An arginine, flanked in the sequence by an asparagine and a glutamate, marked one loop of the site studied here, on the PRC barrel domain of the ribosome maturation factor RimM from Thiobacillus denitrificans. The binder was an antibody Fv. All structures were predicted, and every verdict on binding came from calculations on them, not from experiment.

Target sequence: ENEFYWSDLIGLTVMNREGVELGKVDSLMESGAHDLLVVKGRREHLIPFVAAFVGKVDLAGGTVEVDWGEDY

Starting Fv: VH: QVHLVQSGAEVKEPGSSVTVSCKASGGTFSDHVYSWVRQAPGQGLEWMGGILPSISYPTSAQRFQGRVTFTADESTTTVYMDLSSLRSDDTAVYYCARIKDFESNDPSGRTVYGMDSWGQGTLVTVSS VL: EIVMTQSPATLSLSSGERATLSCRASRSVNKYLAWYQQKPGQAPRLLIYDASTRATGFSARFAGSGSGTEFTLTISSLQSEDSAIYYCQQMVYRFMTTFGQGTKVEIK

Here is the predicted structure of the unmutated complex.
Amino acid sequence: ENEFYWSDLIGLTVMNREGVELGKVDSLMESGAHDLLVVKGRREHLIPFVAAFVGKVDLAGGTVEVDWGEDY
Amino acid sequence: QVHLVQSGAEVKEPGSSVTVSCKASGGTFSDHVYSWVRQAPGQGLEWMGGILPSISYPTSAQRFQGRVTFTADESTTTVYMDLSSLRSDDTAVYYCARIKDFESNDPSGRTVYGMDSWGQGTLVTVSS
Amino acid sequence: EIVMTQSPATLSLSSGERATLSCRASRSVNKYLAWYQQKPGQAPRLLIYDASTRATGFSARFAGSGSGTEFTLTISSLQSEDSAIYYCQQMVYRFMTTFGQGTKVEIK
Repeated sequence: ENEFYWSDLIGLTVMNREGVELGKVDSLMESGAHDLLVVKGRREHLIPFVAAFVGKVDLAGGTVEVDWGEDY
Repeated sequence: QVHLVQSGAEVKEPGSSVTVSCKASGGTFSDHVYSWVRQAPGQGLEWMGGILPSISYPTSAQRFQGRVTFTADESTTTVYMDLSSLRSDDTAVYYCARIKDFESNDPSGRTVYGMDSWGQGTLVTVSS
Repeated sequence: EIVMTQSPATLSLSSGERATLSCRASRSVNKYLAWYQQKPGQAPRLLIYDASTRATGFSARFAGSGSGTEFTLTISSLQSEDSAIYYCQQMVYRFMTTFGQGTKVEIK
């Protein structure tokens, strides 16, 4: 199963599809019908935690892949 | 296979608004991205924006921000585009299109499908 | 914004010839490129996705290639029904995409 606890996601390095590191998962927060990854790096990114935006979560490697542009 | 059926042609006055609907049938609705693409007479394709119905998440191209609104109604499997403050250069055929979501069993996990289903188009004419 | 530039604007060839259409991205789009065929009065039709994967319903005469910033669509033996405008589209992010301006393919 691909379910993850919020605590497992904190601190993961967030990489986008262009290979750019957007930052690290700082927290999650609720936003109505879905949760948001709060990603802190050069900028803050609020990324919907749904399959459309969040791809592979690699807990062992410490990364999470997202479908999110650097200047979003 | 999904079918996308759009609302009929519209003739509008400058300064008014238009709503174009796009009903999806023959497949799953909520987990796919639905995009809007317009084409002015004799011109190329212009992406306007879209929506992910499952979380009501819209996005729009910068040039349309403030004038366009995308919504979805899961109960009728319909997406909508509202374009306001219409001008003569908004005269175009407006298409809805679907981008298939990632397959859960895709071995690559990174296949990015194109817009694999398109509506028939809706002509919006903004009169002078 | 990622700008997609297609060349040539128009390609006029005889039936049976090999057509080569080019698409250039202003920055890397990896493999995330689609091609569309649009005939007059019709909606565009998905032809290629992931740069080289052919959509269902298109002949093997259509082949896509490239990655990064430079992409090519090849039609190996041009037929009359291939007369259309072809658009490339970057799909790096499904929520923020752009099209090239199109290449018109004509049969002499």

Binder residues are marked HC (heavy chain) or LC (light chain) and numbered sequentially along each chain; unmarked residues belong to the target. Each trial was compared with the parent sequence, the best design up to that point. The starting Fv could not be placed reliably on the target, so its residues had no assignable contacts.

Trial 1 combined HC Y57R + HC F102I + LC F95M, removing aromatic rings from CDR-H2, CDR-H3 and CDR-L3. Predicted binding was weaker, and the pose remained uncertain.

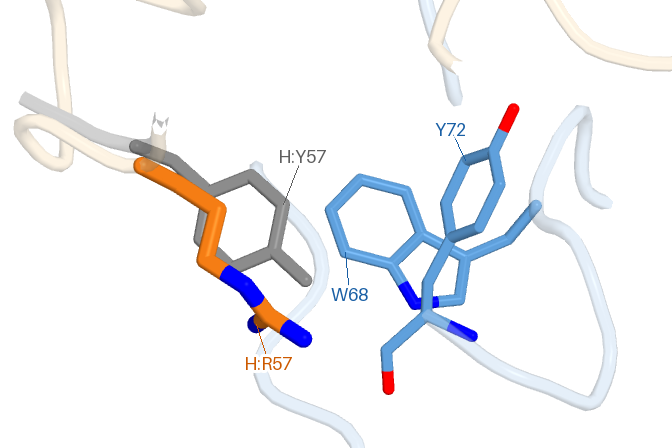
HC Y57R with Trp68 and Tyr72, the old binder overlaid on the new pose; close-ups show old side chains gray, new ones orange and target residues blue. The close-ups each come from a single predicted structure, whose polar contacts are dashed; the text follows the consensus of the predictions, so the two can differ.

Trial 2, HC I55Y + LC V92T + LC Y93S, put a ring into CDR-H2 and small polar side chains into CDR-L3. The predicted effect was negative, with no dependable interface to explain it.

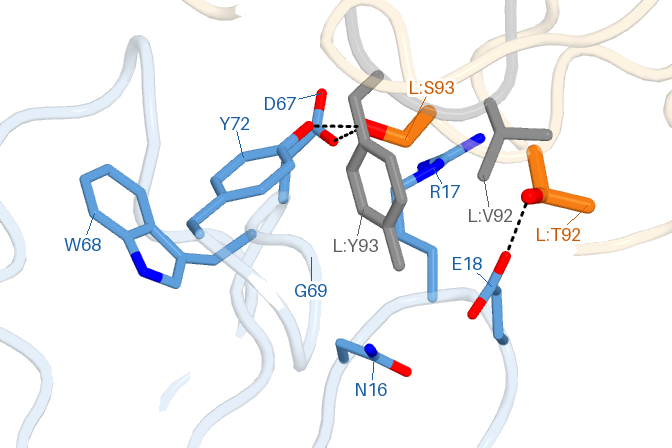
LC Y93S + LC V92T with Asn16, Arg17, Glu18 and Trp68.

In trial 3, HC Y57E + LC Y93N exchanged tyrosines for an acid and an amide. This Fv was less likely to bind, by the model, and its placement stayed unresolved.

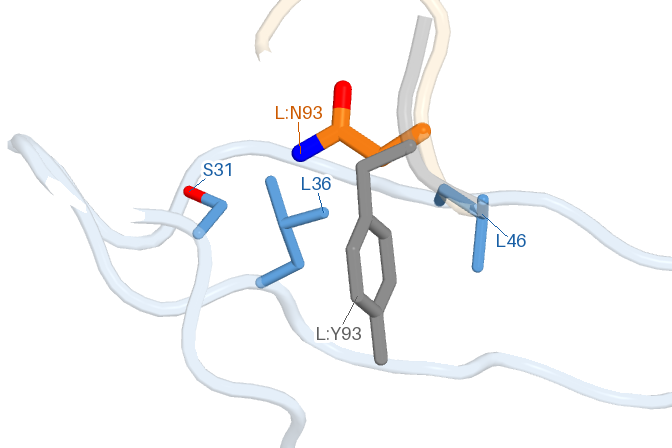
LC Y93N with Ser31, Leu36 and Leu46, the old binder overlaid on the new pose.

Trial 4 lengthened an amide and removed a ring in CDR-L1, and added a hydroxyl in CDR-L3, through LC N30Q + LC Y32M + LC F95Y. The set was expected to reduce affinity and yielded no trustworthy pose.

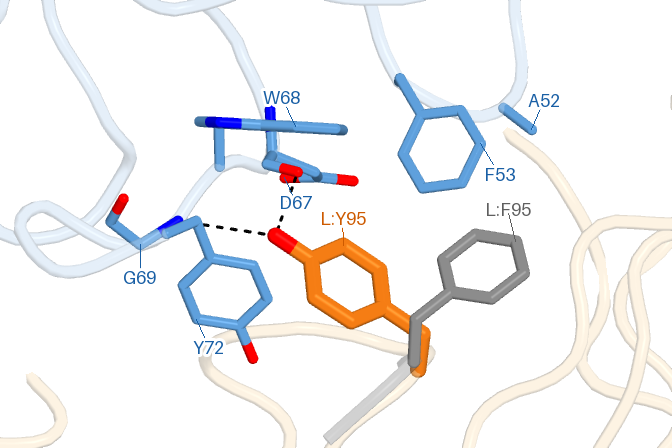
LC F95Y with Phe53, Trp68 and Tyr72.

Trial 5, HC V112R + LC Y32Q + LC V92K, brought positive charge to both CDR3 loops and an amide to CDR-L1. Predicted binding weakened, again without a settled orientation.

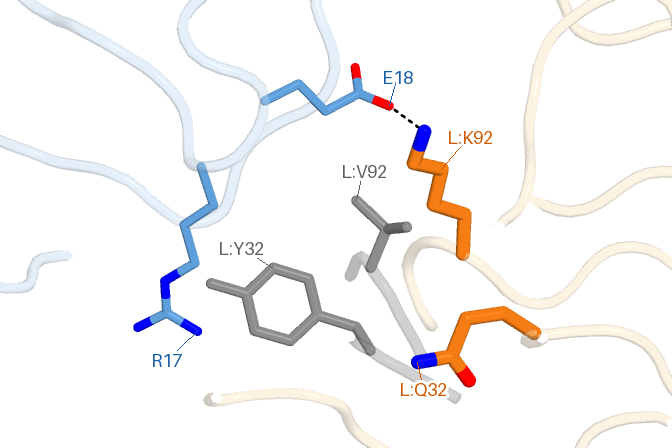
LC V92K + LC Y32Q with Arg17 and Glu18.

Trial 6 replaced a phenylalanine in each CDR3 with a smaller residue, HC F102L + LC F95T. The predicted effect was negative, and no contacts could be assigned.

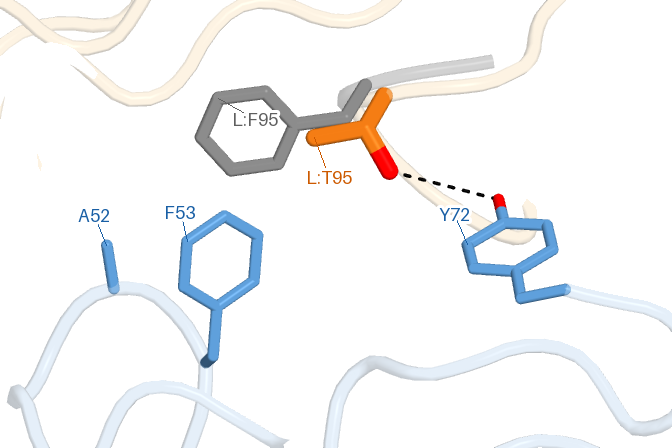
LC F95T with Ala52, Phe53 and Tyr72.

In trial 7, HC L52I + LC R27E + LC F95W reshaped a CDR-H2 side chain, reversed a CDR-L1 charge and enlarged a CDR-L3 ring. The model made binding less likely and still offered no reliable complex.

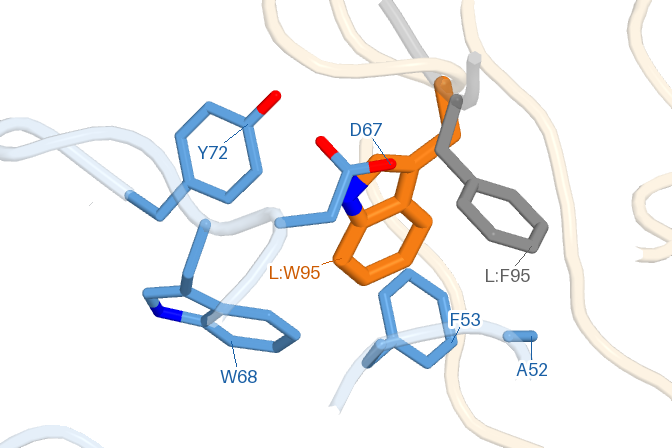
LC F95W with Phe53, Trp68 and Tyr72.

Trial 8, HC Y57F + LC M91D + LC F95H, removed a hydroxyl from CDR-H2 and placed an acid and an imidazole in CDR-L3. Predicted binding was far stronger, and this design became the parent sequence. A defined interface appeared, with HC Phe57 against Pro48, Phe53 and Trp68, and LC His95 against Phe53, Trp68 and Tyr72, while LC Asp91 only grazed Arg17. The nonpolar phenyl ring and the compact, polar imidazole plausibly suited this aromatic patch, though no substitution could be credited alone.

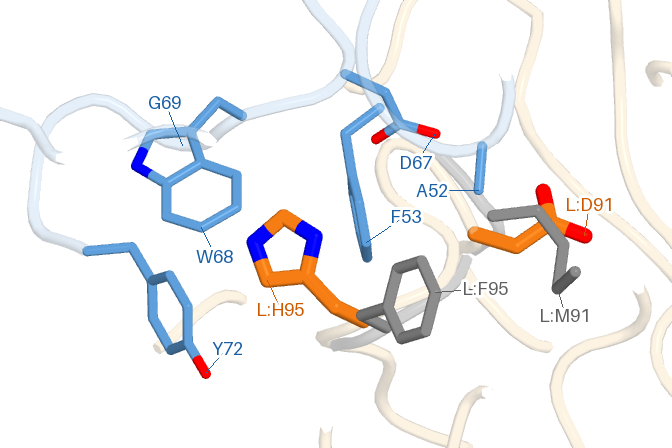
LC F95H + LC M91D with Phe53, Trp68 and Tyr72.

Trial 9 was HC I55N + HC P58Y + HC T111D. HC Ile55 had rested on His34, Pro48 and Val50, HC Pro58 had brushed Tyr72, and the backbone of HC Thr111 had hydrogen-bonded to Arg17. The predicted effect was strongly negative, and the pose became uncertain. A polar amide probably matched the largely nonpolar surface less well than isoleucine, but either other substitution could have contributed.

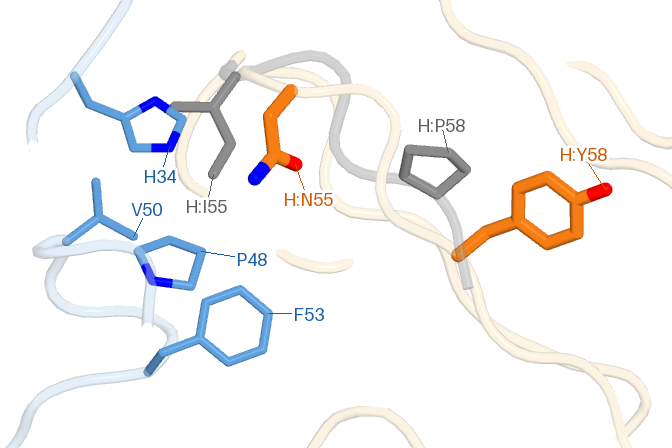
HC I55N + HC P58Y with His34, Pro48, Val50 and Phe53.

Trial 10 introduced HC Y113V + LC Y93R + LC M96I. HC Tyr113 had both packed against and hydrogen-bonded to Arg17 and Asp67, and LC Met96 had touched Tyr72. LC Tyr93 had hydrogen-bonded to Asn16 and Glu18 while lying against those residues, Arg17, Asp67, Trp68 and Gly69. The set was expected to reduce affinity sharply. No reliable pose survived, perhaps because both tyrosines had linked separate stretches of the target.

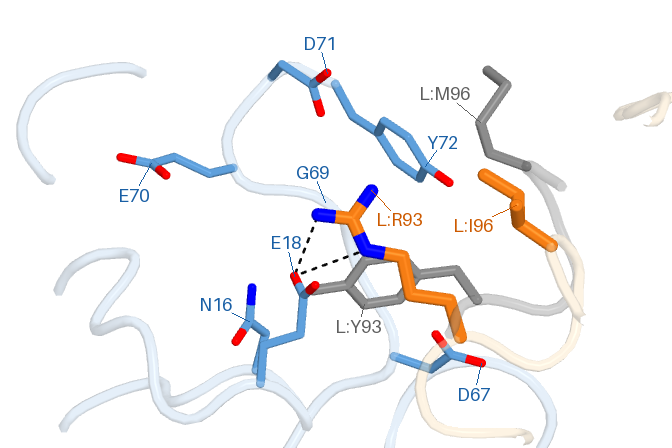
LC Y93R + LC M96I with Asn16, Glu18, Asp67 and Tyr72.

In trial 11, LC Y32H + LC Y93M replaced a ring that leaned on Arg17 and the tyrosine bonded to Asn16 and Glu18. Predicted binding was weaker. LC His32 formed a hydrogen bond to Arg17, and LC Val92 gained packing there. LC Met93 kept most of the tyrosine's packing but lost its hydrogen bonds and its contact with Arg17, suggesting that bulk alone was insufficient.

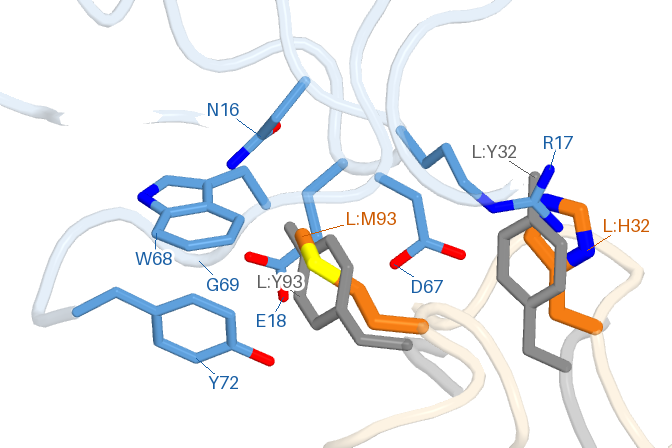
LC Y93M + LC Y32H with Asn16, Arg17, Glu18 and Trp68.

Trial 12, HC I99V + LC N30K, changed CDR-H3 and CDR-L1 residues that had no persistent target contact. The pair was expected to enhance affinity and was carried forward. LC Lys30 hydrogen-bonded to the Arg17 backbone and lay along Glu18, HC Val99 stayed out of contact, and HC Thr59 gained a hydrogen bond to Tyr72. Lysine's reach and positive charge may have suited this loop, although its effect was not isolated.

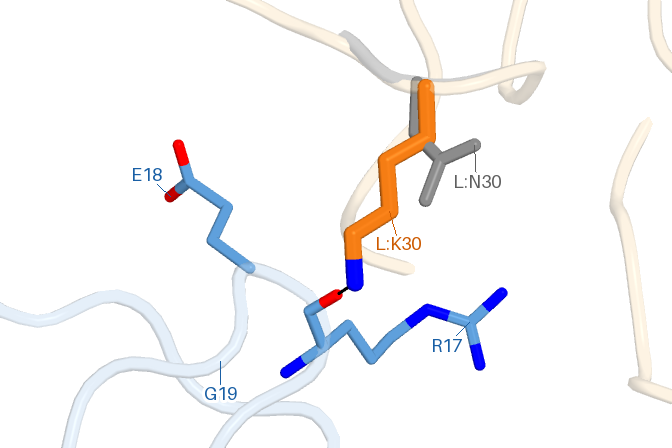
LC N30K with Arg17, Glu18 and Gly19.

Trial 13 applied LC Y32R + LC V92I + LC Y93K. LC Tyr32 had packed on Arg17, the LC Val92 backbone had hydrogen-bonded to it, and LC Tyr93 had spanned the Asn16 and Asp67 regions. By the model, binding became much less likely, and the Fv lost its defined placement. Losing the rings and crowding positive charge around Arg17 were both plausible causes.

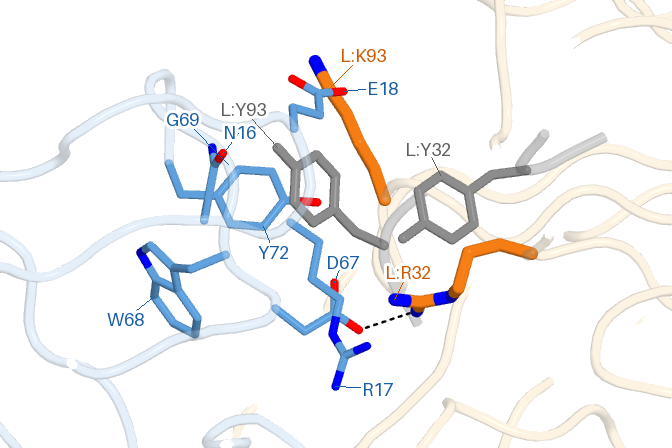
LC Y93K + LC Y32R with Asn16, Arg17, Glu18 and Asp67.

Trial 14 comprised HC P58T + HC E103K + LC T53N. HC Pro58 had skimmed Tyr72, while HC Glu103 in CDR-H3 and LC Thr53 in CDR-L2 had no lasting contact. The predicted effect was positive, making this the parent sequence. The new side chains engaged the target no more than the old, so direct contacts did not explain the gain. Elsewhere, LC Arg94 gained packing on Asp67 and LC His95 a hydrogen bond to the Gly69 backbone. HC Leu52 and LC His95 lost their packing on Phe53, as did HC Thr59 on Tyr72.

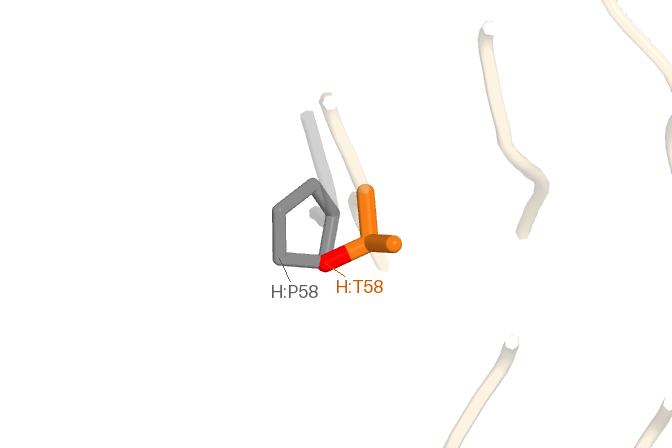
HC P58T, with no target residue near enough to be drawn.

Trial 15 was HC F57Y + HC T58S + LC Y93W. HC Phe57 had by then lain against Phe53, Trp68 and Tyr72, HC Thr58 had grazed Tyr72, and LC Tyr93 had retained its hydrogen bonds. Predicted binding was far weaker. HC Tyr57 packed on Pro48, Phe53 and Trp68, and HC Ser58 still grazed Tyr72. LC Trp93 made neither of the tyrosine's hydrogen bonds and no longer touched Asn16 or Arg17. HC Tyr113 and LC Arg94 lost packing on Asp67, although LC Tyr32 gained a hydrogen bond to Arg17 and LC His95 gained packing on Trp68. The bulkier indole, the restored HC hydroxyl or both probably disturbed the fit.

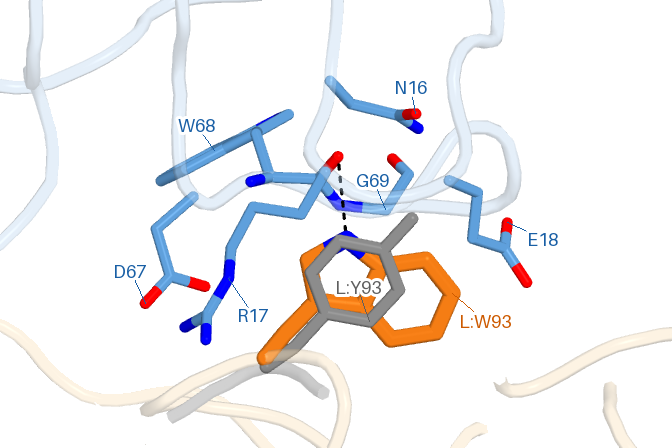
LC Y93W with Asn16, Arg17, Glu18, Asp67 and Trp68.

The best design was that of trial 14, carrying HC Y57F + HC P58T + HC I99V + HC E103K + LC N30K + LC T53N + LC M91D + LC F95H. Its interface was modelled with confidence, and its predicted binding was far stronger than at the start.

Final Fv: VH: QVHLVQSGAEVKEPGSSVTVSCKASGGTFSDHVYSWVRQAPGQGLEWMGGILPSISFTTSAQRFQGRVTFTADESTTTVYMDLSSLRSDDTAVYYCARVKDFKSNDPSGRTVYGMDSWGQGTLVTVSS VL: EIVMTQSPATLSLSSGERATLSCRASRSVKKYLAWYQQKPGQAPRLLIYDASNRATGFSARFAGSGSGTEFTLTISSLQSEDSAIYYCQQDVYRHMTTFGQGTKVEIK

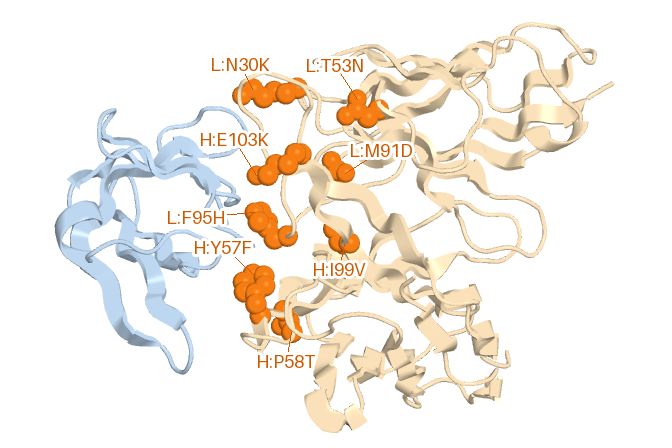
The final complex, with the target pale blue, the binder pale orange and side chains differing from the start as orange spheres.

The predictions favored a binder that engaged both a polar and a nonpolar face of the site. Around Asn16, Arg17, Glu18 and Asp67, they favored tyrosines at LC 93 and HC 113, combining flat packing surfaces with hydrogen bonding. LC Tyr32 and backbone bonds from HC Thr111 and LC Val92 also held Arg17, while the long, basic LC Lys30 and LC Arg27 met Glu18, the latter in a salt bridge. On the other face, the preferred design set hydrophobic HC Ile55 against His34, Pro48 and Val50, and a plain phenyl ring at HC 57 against Phe53, Trp68 and Tyr72. Hydrogen-bonding side chains completed the fit, with LC Arg94 reaching the Ala52 backbone, LC His95 the Gly69 backbone and HC Thr59 Tyr72.

The predictions argued most consistently against replacing LC Tyr93, since every design that did so fared worse. They also disfavored designs that replaced LC Tyr32 or HC Tyr113, made HC 55 polar, or put a charge or hydroxyl at HC 57. Because substitutions always came in groups, these preferences remained inferences about individual positions.